Q: How can a small protein grip a site made largely of an exposed strand, with backbone groups seeking hydrogen bonds and an acidic loop at one end? The target is a monooxygenase from Blastococcus.

Its sequence is: MPSFTLSLALRSSAPLDDDAVDRIRAAVRPDDPELRVWREPDRAVLHVATECTAVTLDAALDLGMDLADEVDEACPGRVFEVAAMGDEDSQVWRSGP

The starting minibinder is: SYRYRVTVSKGTVTVTVDGVSKEGTIDPDKVPEDPGENQVELLFENESVNVLFIISVSRVDENGDRYLRVVTKDYLSDSTEDYEIRIR

A: The binder lays its first strand alongside the target's, forming backbone hydrogen bonds with target Glu88, Ser90, Val92, Arg94 and Gly96. Its final strand and tail add side-chain contacts. All structures and outcomes here are computed predictions, and real binding may differ.

Q: Each step is compared with the baseline, the best design so far. Binder Arg88 forms a salt bridge with target Asp87 and a hydrogen bond with target Thr5. Is Arg88Glu likely to make the binder stickier?

A: No, it is predicted to be less sticky, so arginine stays. Glutamate loses both interactions and only grazes target Gly86 and Asp87. A negative charge probably sits poorly beside this acidic loop.

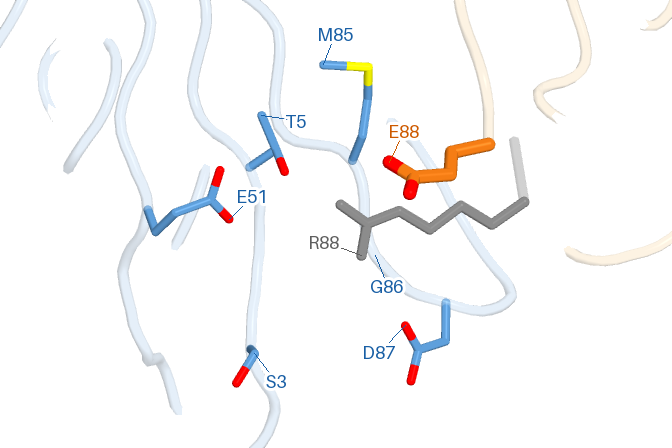
Arg88Glu near target Thr5, Met85, Gly86 and Asp87, with the old side chain gray, the new one orange and target residues blue. Throughout, dashed lines are the polar contacts of just the one model drawn; some don't hold up in repeat predictions, and the text doesn't count them.

Q: In the binder's first strand, Arg5 rests against target Leu61 and Trp93 and hydrogen-bonds to Gln91, while binder Val6 pairs with target Val92. Does Arg5Trp+Val6Thr hurt binding?

A: No, predicted binding is essentially unchanged, and the baseline stands. Tryptophan lies against target Gln91 and Trp93, and threonine keeps the backbone bond. The binder's tail gains contacts while some polar links to target Arg94 disappear, so gains and losses may cancel.

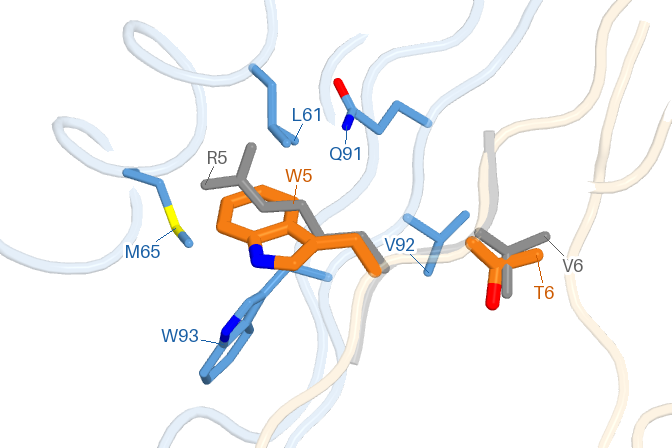
Arg5Trp+Val6Thr with target Leu61, Gln91, Val92 and Trp93.

Q: Binder Tyr2, just before that strand, covers target Gly96 and Pro97 and bonds to the glycine's backbone. Is Tyr2Trp predicted to improve on the baseline?

A: No, it comes out roughly equal and is set aside. Tryptophan makes the same contacts, suggesting that either aromatic ring can cover this end of the target.

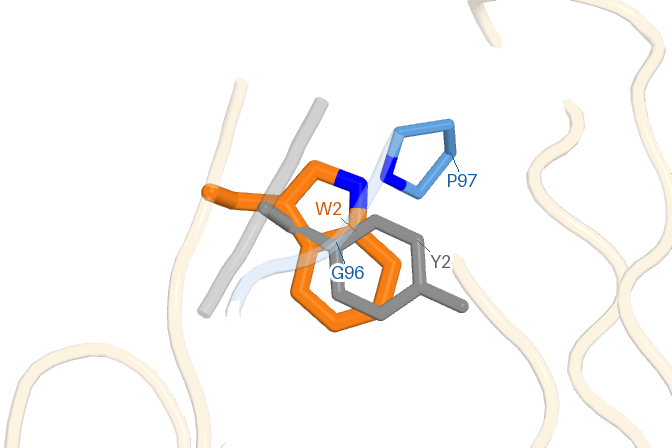
Tyr2Trp beside target Gly96 and Pro97.

Q: Binder Ser9 brushes target Glu88 and Asp89 from the first strand, and binder Ser77 brushes target Pro97 from a loop. Should Ser9Lys+Ser77Asp go into affinity maturation?

A: It is optional, since modelled binding seems unaffected, and both serines stay. Lysine reaches target Asp89, while aspartate finds no lasting partner. Binder Arg88 loses its salt bridge, which may offset any gain.

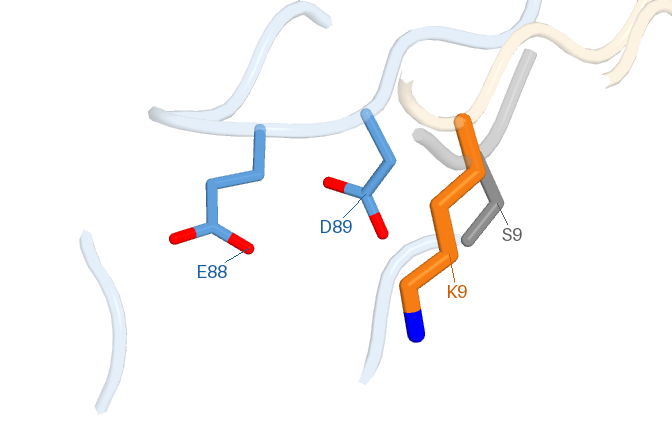
Ser9Lys beside target Glu88 and Asp89.

Q: Binder Arg3, in the first strand, lies against target Trp93 and Ser95. Can Arg3Ser out-bind the baseline?

A: Yes, it is predicted to, and it becomes the new baseline. Serine keeps the contact with target Trp93 and gives up Ser95. The contacts alone do not explain the gain, though a short side chain may fit more easily beside the bulky ring.

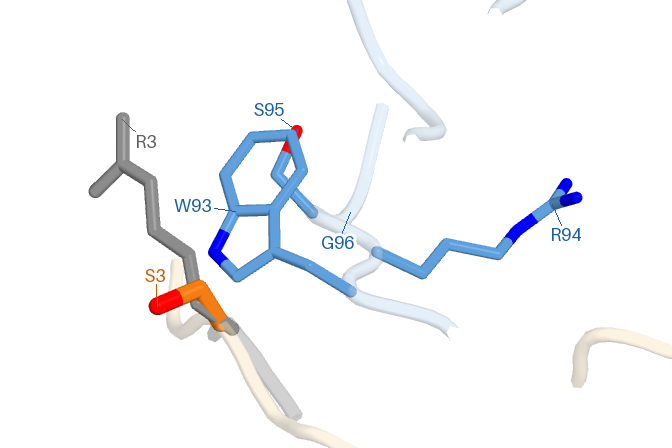
Arg3Ser with target Trp93, Arg94 and Ser95.

Q: Binder Ser3 now touches target Trp93, and binder Ser77 has no stable contact. Is Ser3Arg+Ser77Asp likely to make the binder stickier?

A: No, weaker binding is expected, so the pair is dropped. Arginine again reaches target Ser95, and aspartate remains unengaged. The restored arginine is the likelier cause, since replacing it alone helps in the previous step.

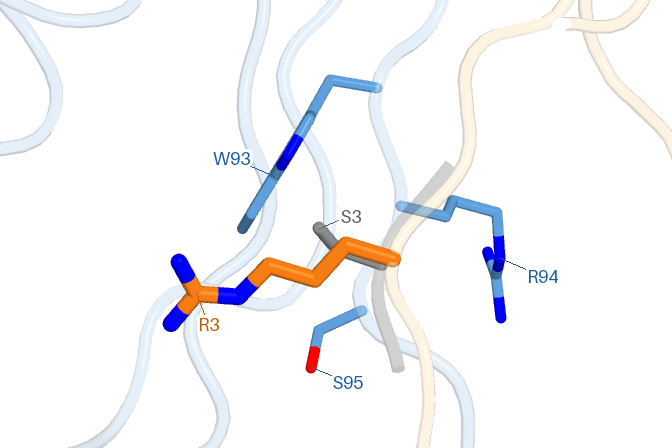
Ser3Arg with target Trp93, Arg94 and Ser95.

Q: Binder Ser9 only skims target Glu88 and Asp89. Does Ser9Ala hurt binding?

A: No, computed binding is essentially the same, and the baseline holds. Alanine skims the same residues, so the serine hydroxyl appears to contribute little.

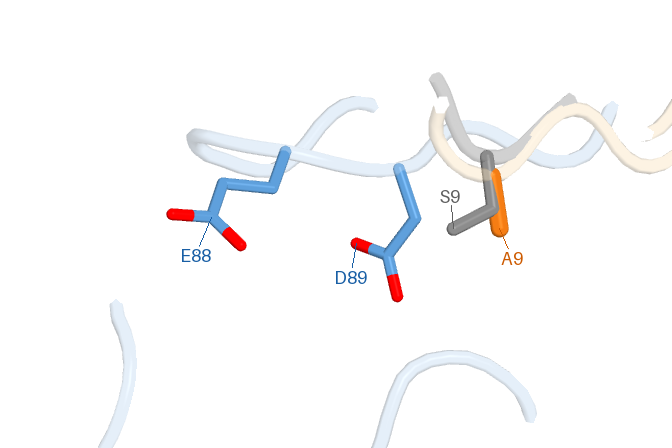
Ser9Ala near target Glu88 and Asp89.

Q: Binder Glu62 sits in a loop without any lasting hold on the target. Is Glu62Ser predicted to be an improvement?

A: No, the two are roughly equal, and glutamate stays. Serine does not engage the target either, and this charge is probably too remote to matter.

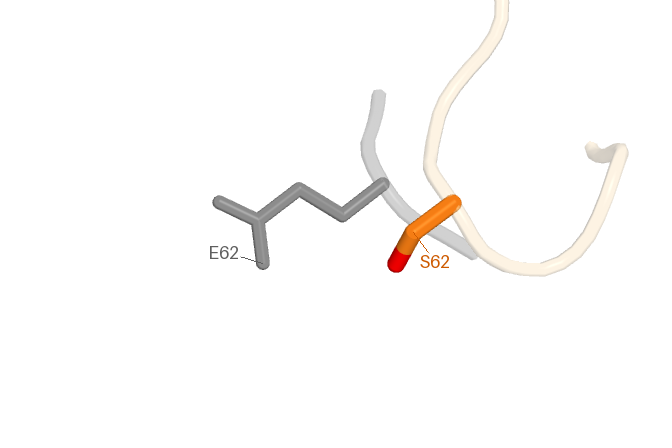
Glu62Ser, with no target residue close enough to be drawn.

Q: Binder Ser3 touches target Trp93, while binder Tyr4 lies along target Arg94 and bonds to its backbone. Does Ser3Asp+Tyr4Met belong in affinity maturation?

A: It is optional, with predicted binding unaffected, and is not carried forward. Aspartate still meets target Trp93, and methionine keeps both kinds of contact with target Arg94. This fits a preference for short residues at binder position 3, and suggests that a flexible nonpolar chain can stand in for the ring at position 4.

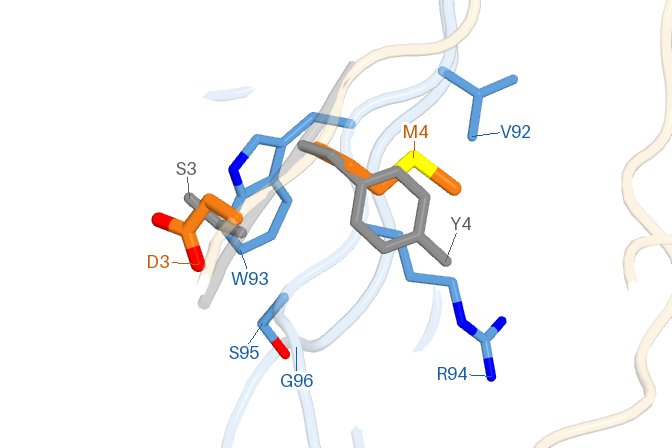
Ser3Asp+Tyr4Met along target Val92 through Gly96.

Q: Binder Val8, in the first strand, shares a backbone hydrogen bond with target Ser90. Can Val8Pro out-bind the baseline?

A: No, it falls far short in the prediction, and valine stays. The bond disappears, leaving only a glancing contact with target Ser90, and binder Arg88 loses its bond to target Thr5. Proline has no amide hydrogen and restricts the backbone, so it probably disrupts the strand pairing.

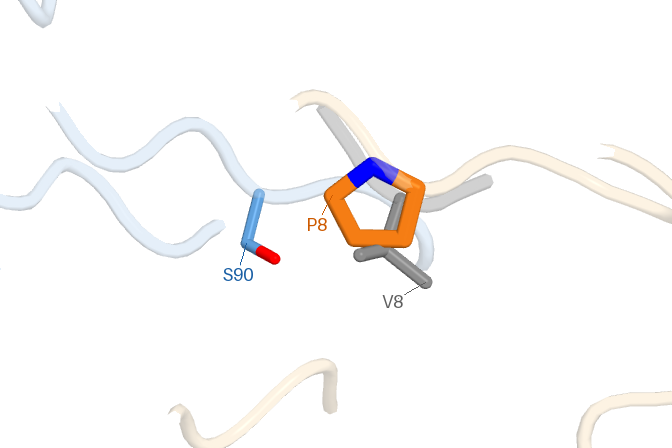
Val8Pro opposite target Ser90.

Q: Starting again from binder Val8 and its bond to target Ser90, is Val8Leu likely to be stickier?

A: No, it is modelled as less sticky and is dropped. Leucine keeps the backbone bond, so the contacts do not explain the loss. Valine branches close to the backbone and favors strands, and the longer leucine may support this shape less well.

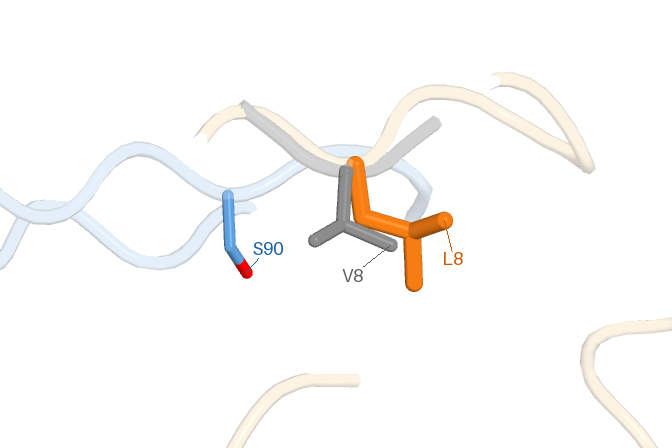
Val8Leu opposite target Ser90.

Q: Next door, binder Ser9 lightly touches target Glu88 and Asp89. Does Ser9Thr hurt binding?

A: No, expected binding is essentially unchanged, and serine remains. Threonine settles against target Asp89, but that extra contact seems to be worth little, in keeping with the tolerance of alanine and lysine here.

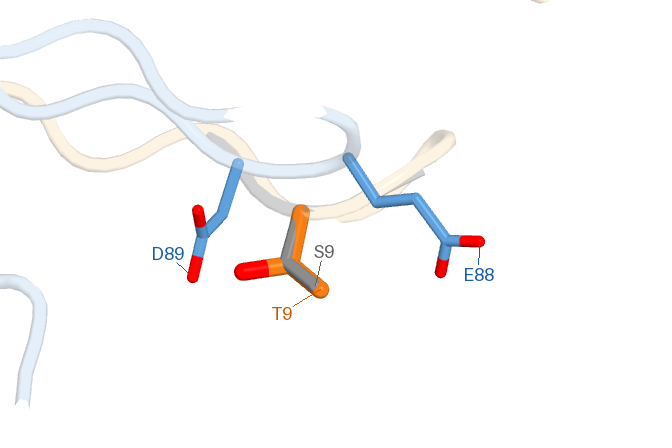
Ser9Thr beside target Glu88 and Asp89.

Q: Binder Arg5 and Thr7 both hydrogen-bond to target Gln91, and the arginine also meets target Leu61 and Trp93. Is Arg5His+Thr7Ser predicted to improve on the baseline?

A: No, it is about level and is not adopted. Histidine rests against target Gln91 and Trp93, while serine keeps a bond to Gln91. The smaller pair apparently preserves enough of this patch.

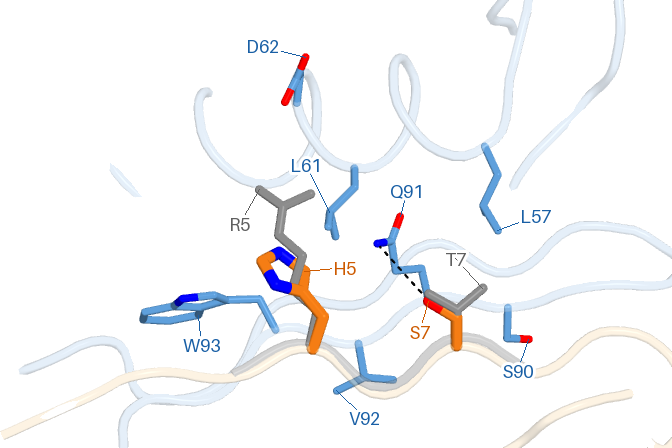
Arg5His+Thr7Ser with target Leu61, Gln91 and Trp93.

Q: Binder Lys30 and Ser48 lie in loops, neither in regular contact with the target. Should Lys30Glu+Ser48Asn go into affinity maturation?

A: It is optional, as computed binding seems unaffected, and the baseline stands. Neither replacement engages the target, which is probably why even a charge reversal is tolerated.

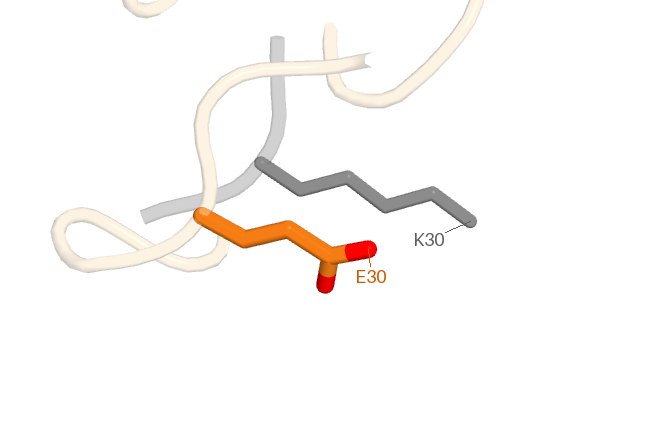
Lys30Glu, with no target residue near enough to be drawn.

Q: In the binder's final strand, Ile85 sits against target Val92. Can Ile85Phe out-bind the baseline?

A: No, the prediction is a tie, so isoleucine stays. Phenylalanine covers the same valine, while binder Arg88 loses its bond to target Thr5. Either hydrophobic side chain seems adequate for this small nonpolar patch.

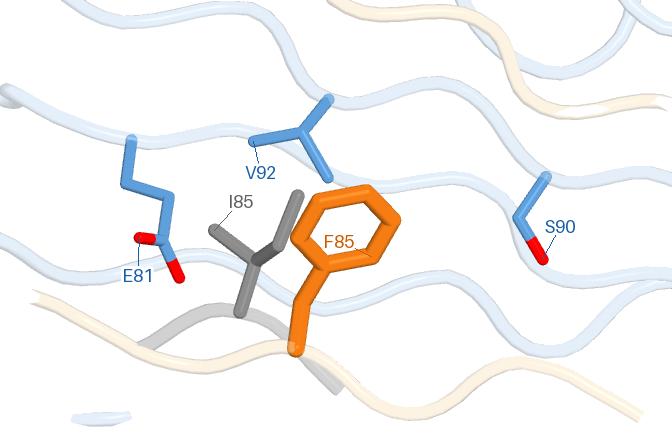
Ile85Phe with target Glu81, Ser90 and Val92.

Q: Binder Arg5 contacts target Leu61, Gln91 and Trp93. Binder Lys10, in the loop after the first strand, forms a salt bridge with target Glu88. Is Arg5Leu+Lys10Trp likely to be stickier?

A: No, predicted stickiness is unchanged, and neither mutation is kept. Leucine touches only target Trp93, and tryptophan leans on target Glu88 without a charge pair. Nonpolar contact may compensate, or the lost polar bonds may matter little.

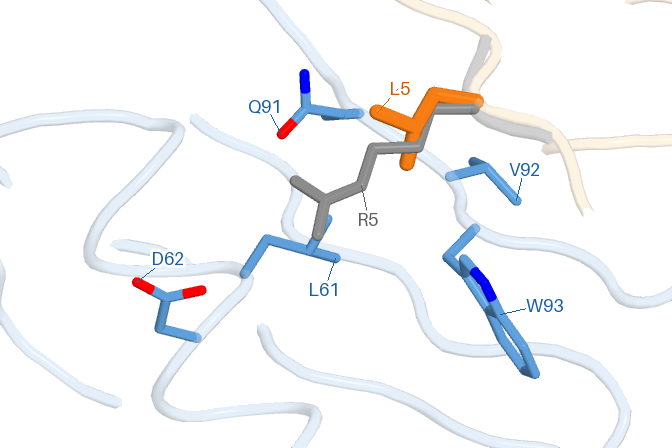
Arg5Leu near target Leu61, Gln91 and Trp93.

Q: Binder Lys10 has that salt bridge, while Ser21, in the binder's third strand, has no consistent target partner. Does Lys10Arg+Ser21Thr hurt binding?

A: No, modelled binding is essentially unchanged, and so is the baseline. Arginine preserves the bridge to target Glu88, and threonine stays out of the interface. Both mutations conserve the original chemistry, which likely explains the tie.

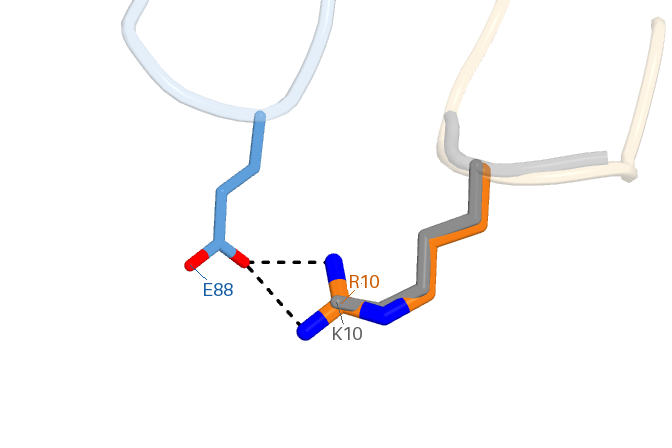
Lys10Arg beside target Glu88.

Q: Lys10Asn removes the binder charge that pairs with target Glu88. Is it predicted to be an improvement?

A: No, it is roughly equal, and lysine stays. Asparagine hardly reaches the glutamate, so this salt bridge appears dispensable. Exposed charge pairs often add little because water competes for both partners.

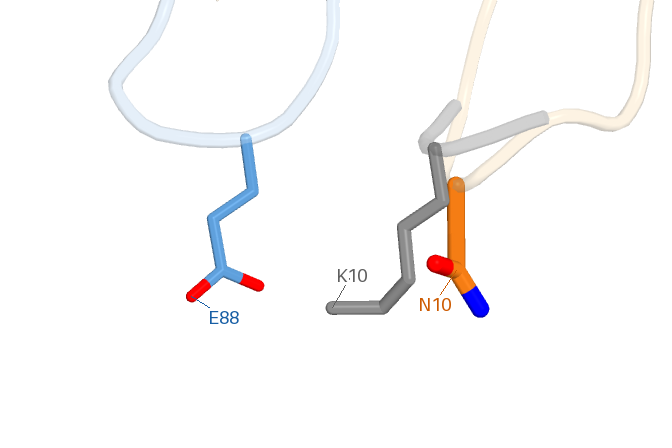
Lys10Asn beside target Glu88.

Q: Leu68, in the binder's sixth strand, makes no sustained target contact, and Ile87, in its final strand, just grazes target Ser90. Can Leu68Val+Ile87Val out-bind the baseline?

A: Yes, by a large predicted margin, and the pair joins the baseline. Binder Val87 rests against target Asp89, while binder Val68 remains off the interface. Smaller side chains may let the binder's sheet settle better against the target. However, the modest change in contacts does not explain so large a gain, and neither mutation can be credited alone.

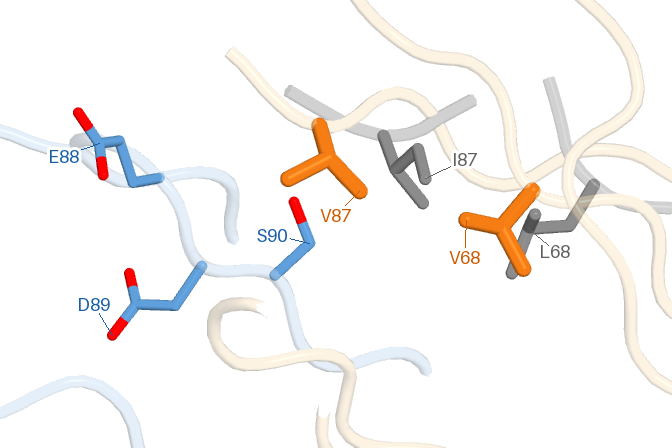
Leu68Val+Ile87Val with target Glu88, Asp89 and Ser90.

Q: Which design comes out best overall?

A: The one carrying Arg3Ser+Leu68Val+Ile87Val. It is predicted to bind far better than the starting design, and its interface is modelled with confidence.

Its sequence is: SYSYRVTVSKGTVTVTVDGVSKEGTIDPDKVPEDPGENQVELLFENESVNVLFIISVSRVDENGDRYVRVVTKDYLSDSTEDYEIRVR

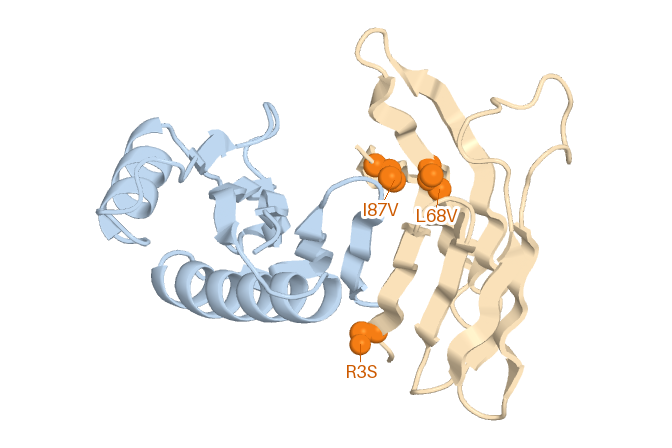
The whole final complex, with the target pale blue, the binder pale orange and the side chains from Arg3Ser+Leu68Val+Ile87Val as orange spheres.

Q: What does this target want from a binder?

A: The predictions favor unbroken backbone pairing, with binder positions 2, 4, 6, 8 and 10 bonded to target Gly96, Arg94, Val92, Ser90 and Glu88. Along that stretch they prefer valine at position 8 and a short side chain at position 3, beside target Trp93. Either aromatic residue tried serves at position 2, a hydroxyl at position 7 reaches target Gln91, and positions 5, 9 and 10 accept varied chemistry.

At the binder's other end, they favor Arg88 facing target Asp87, and valines together at positions 68 and 87. Isoleucine or phenylalanine at position 85 covers target Val92. Binder Glu81 and Tyr83 meet target Arg94, though no step tests them directly. The choices the predictions argue against are glutamate at binder position 88, arginine at position 3, and leucine or, above all, proline at position 8.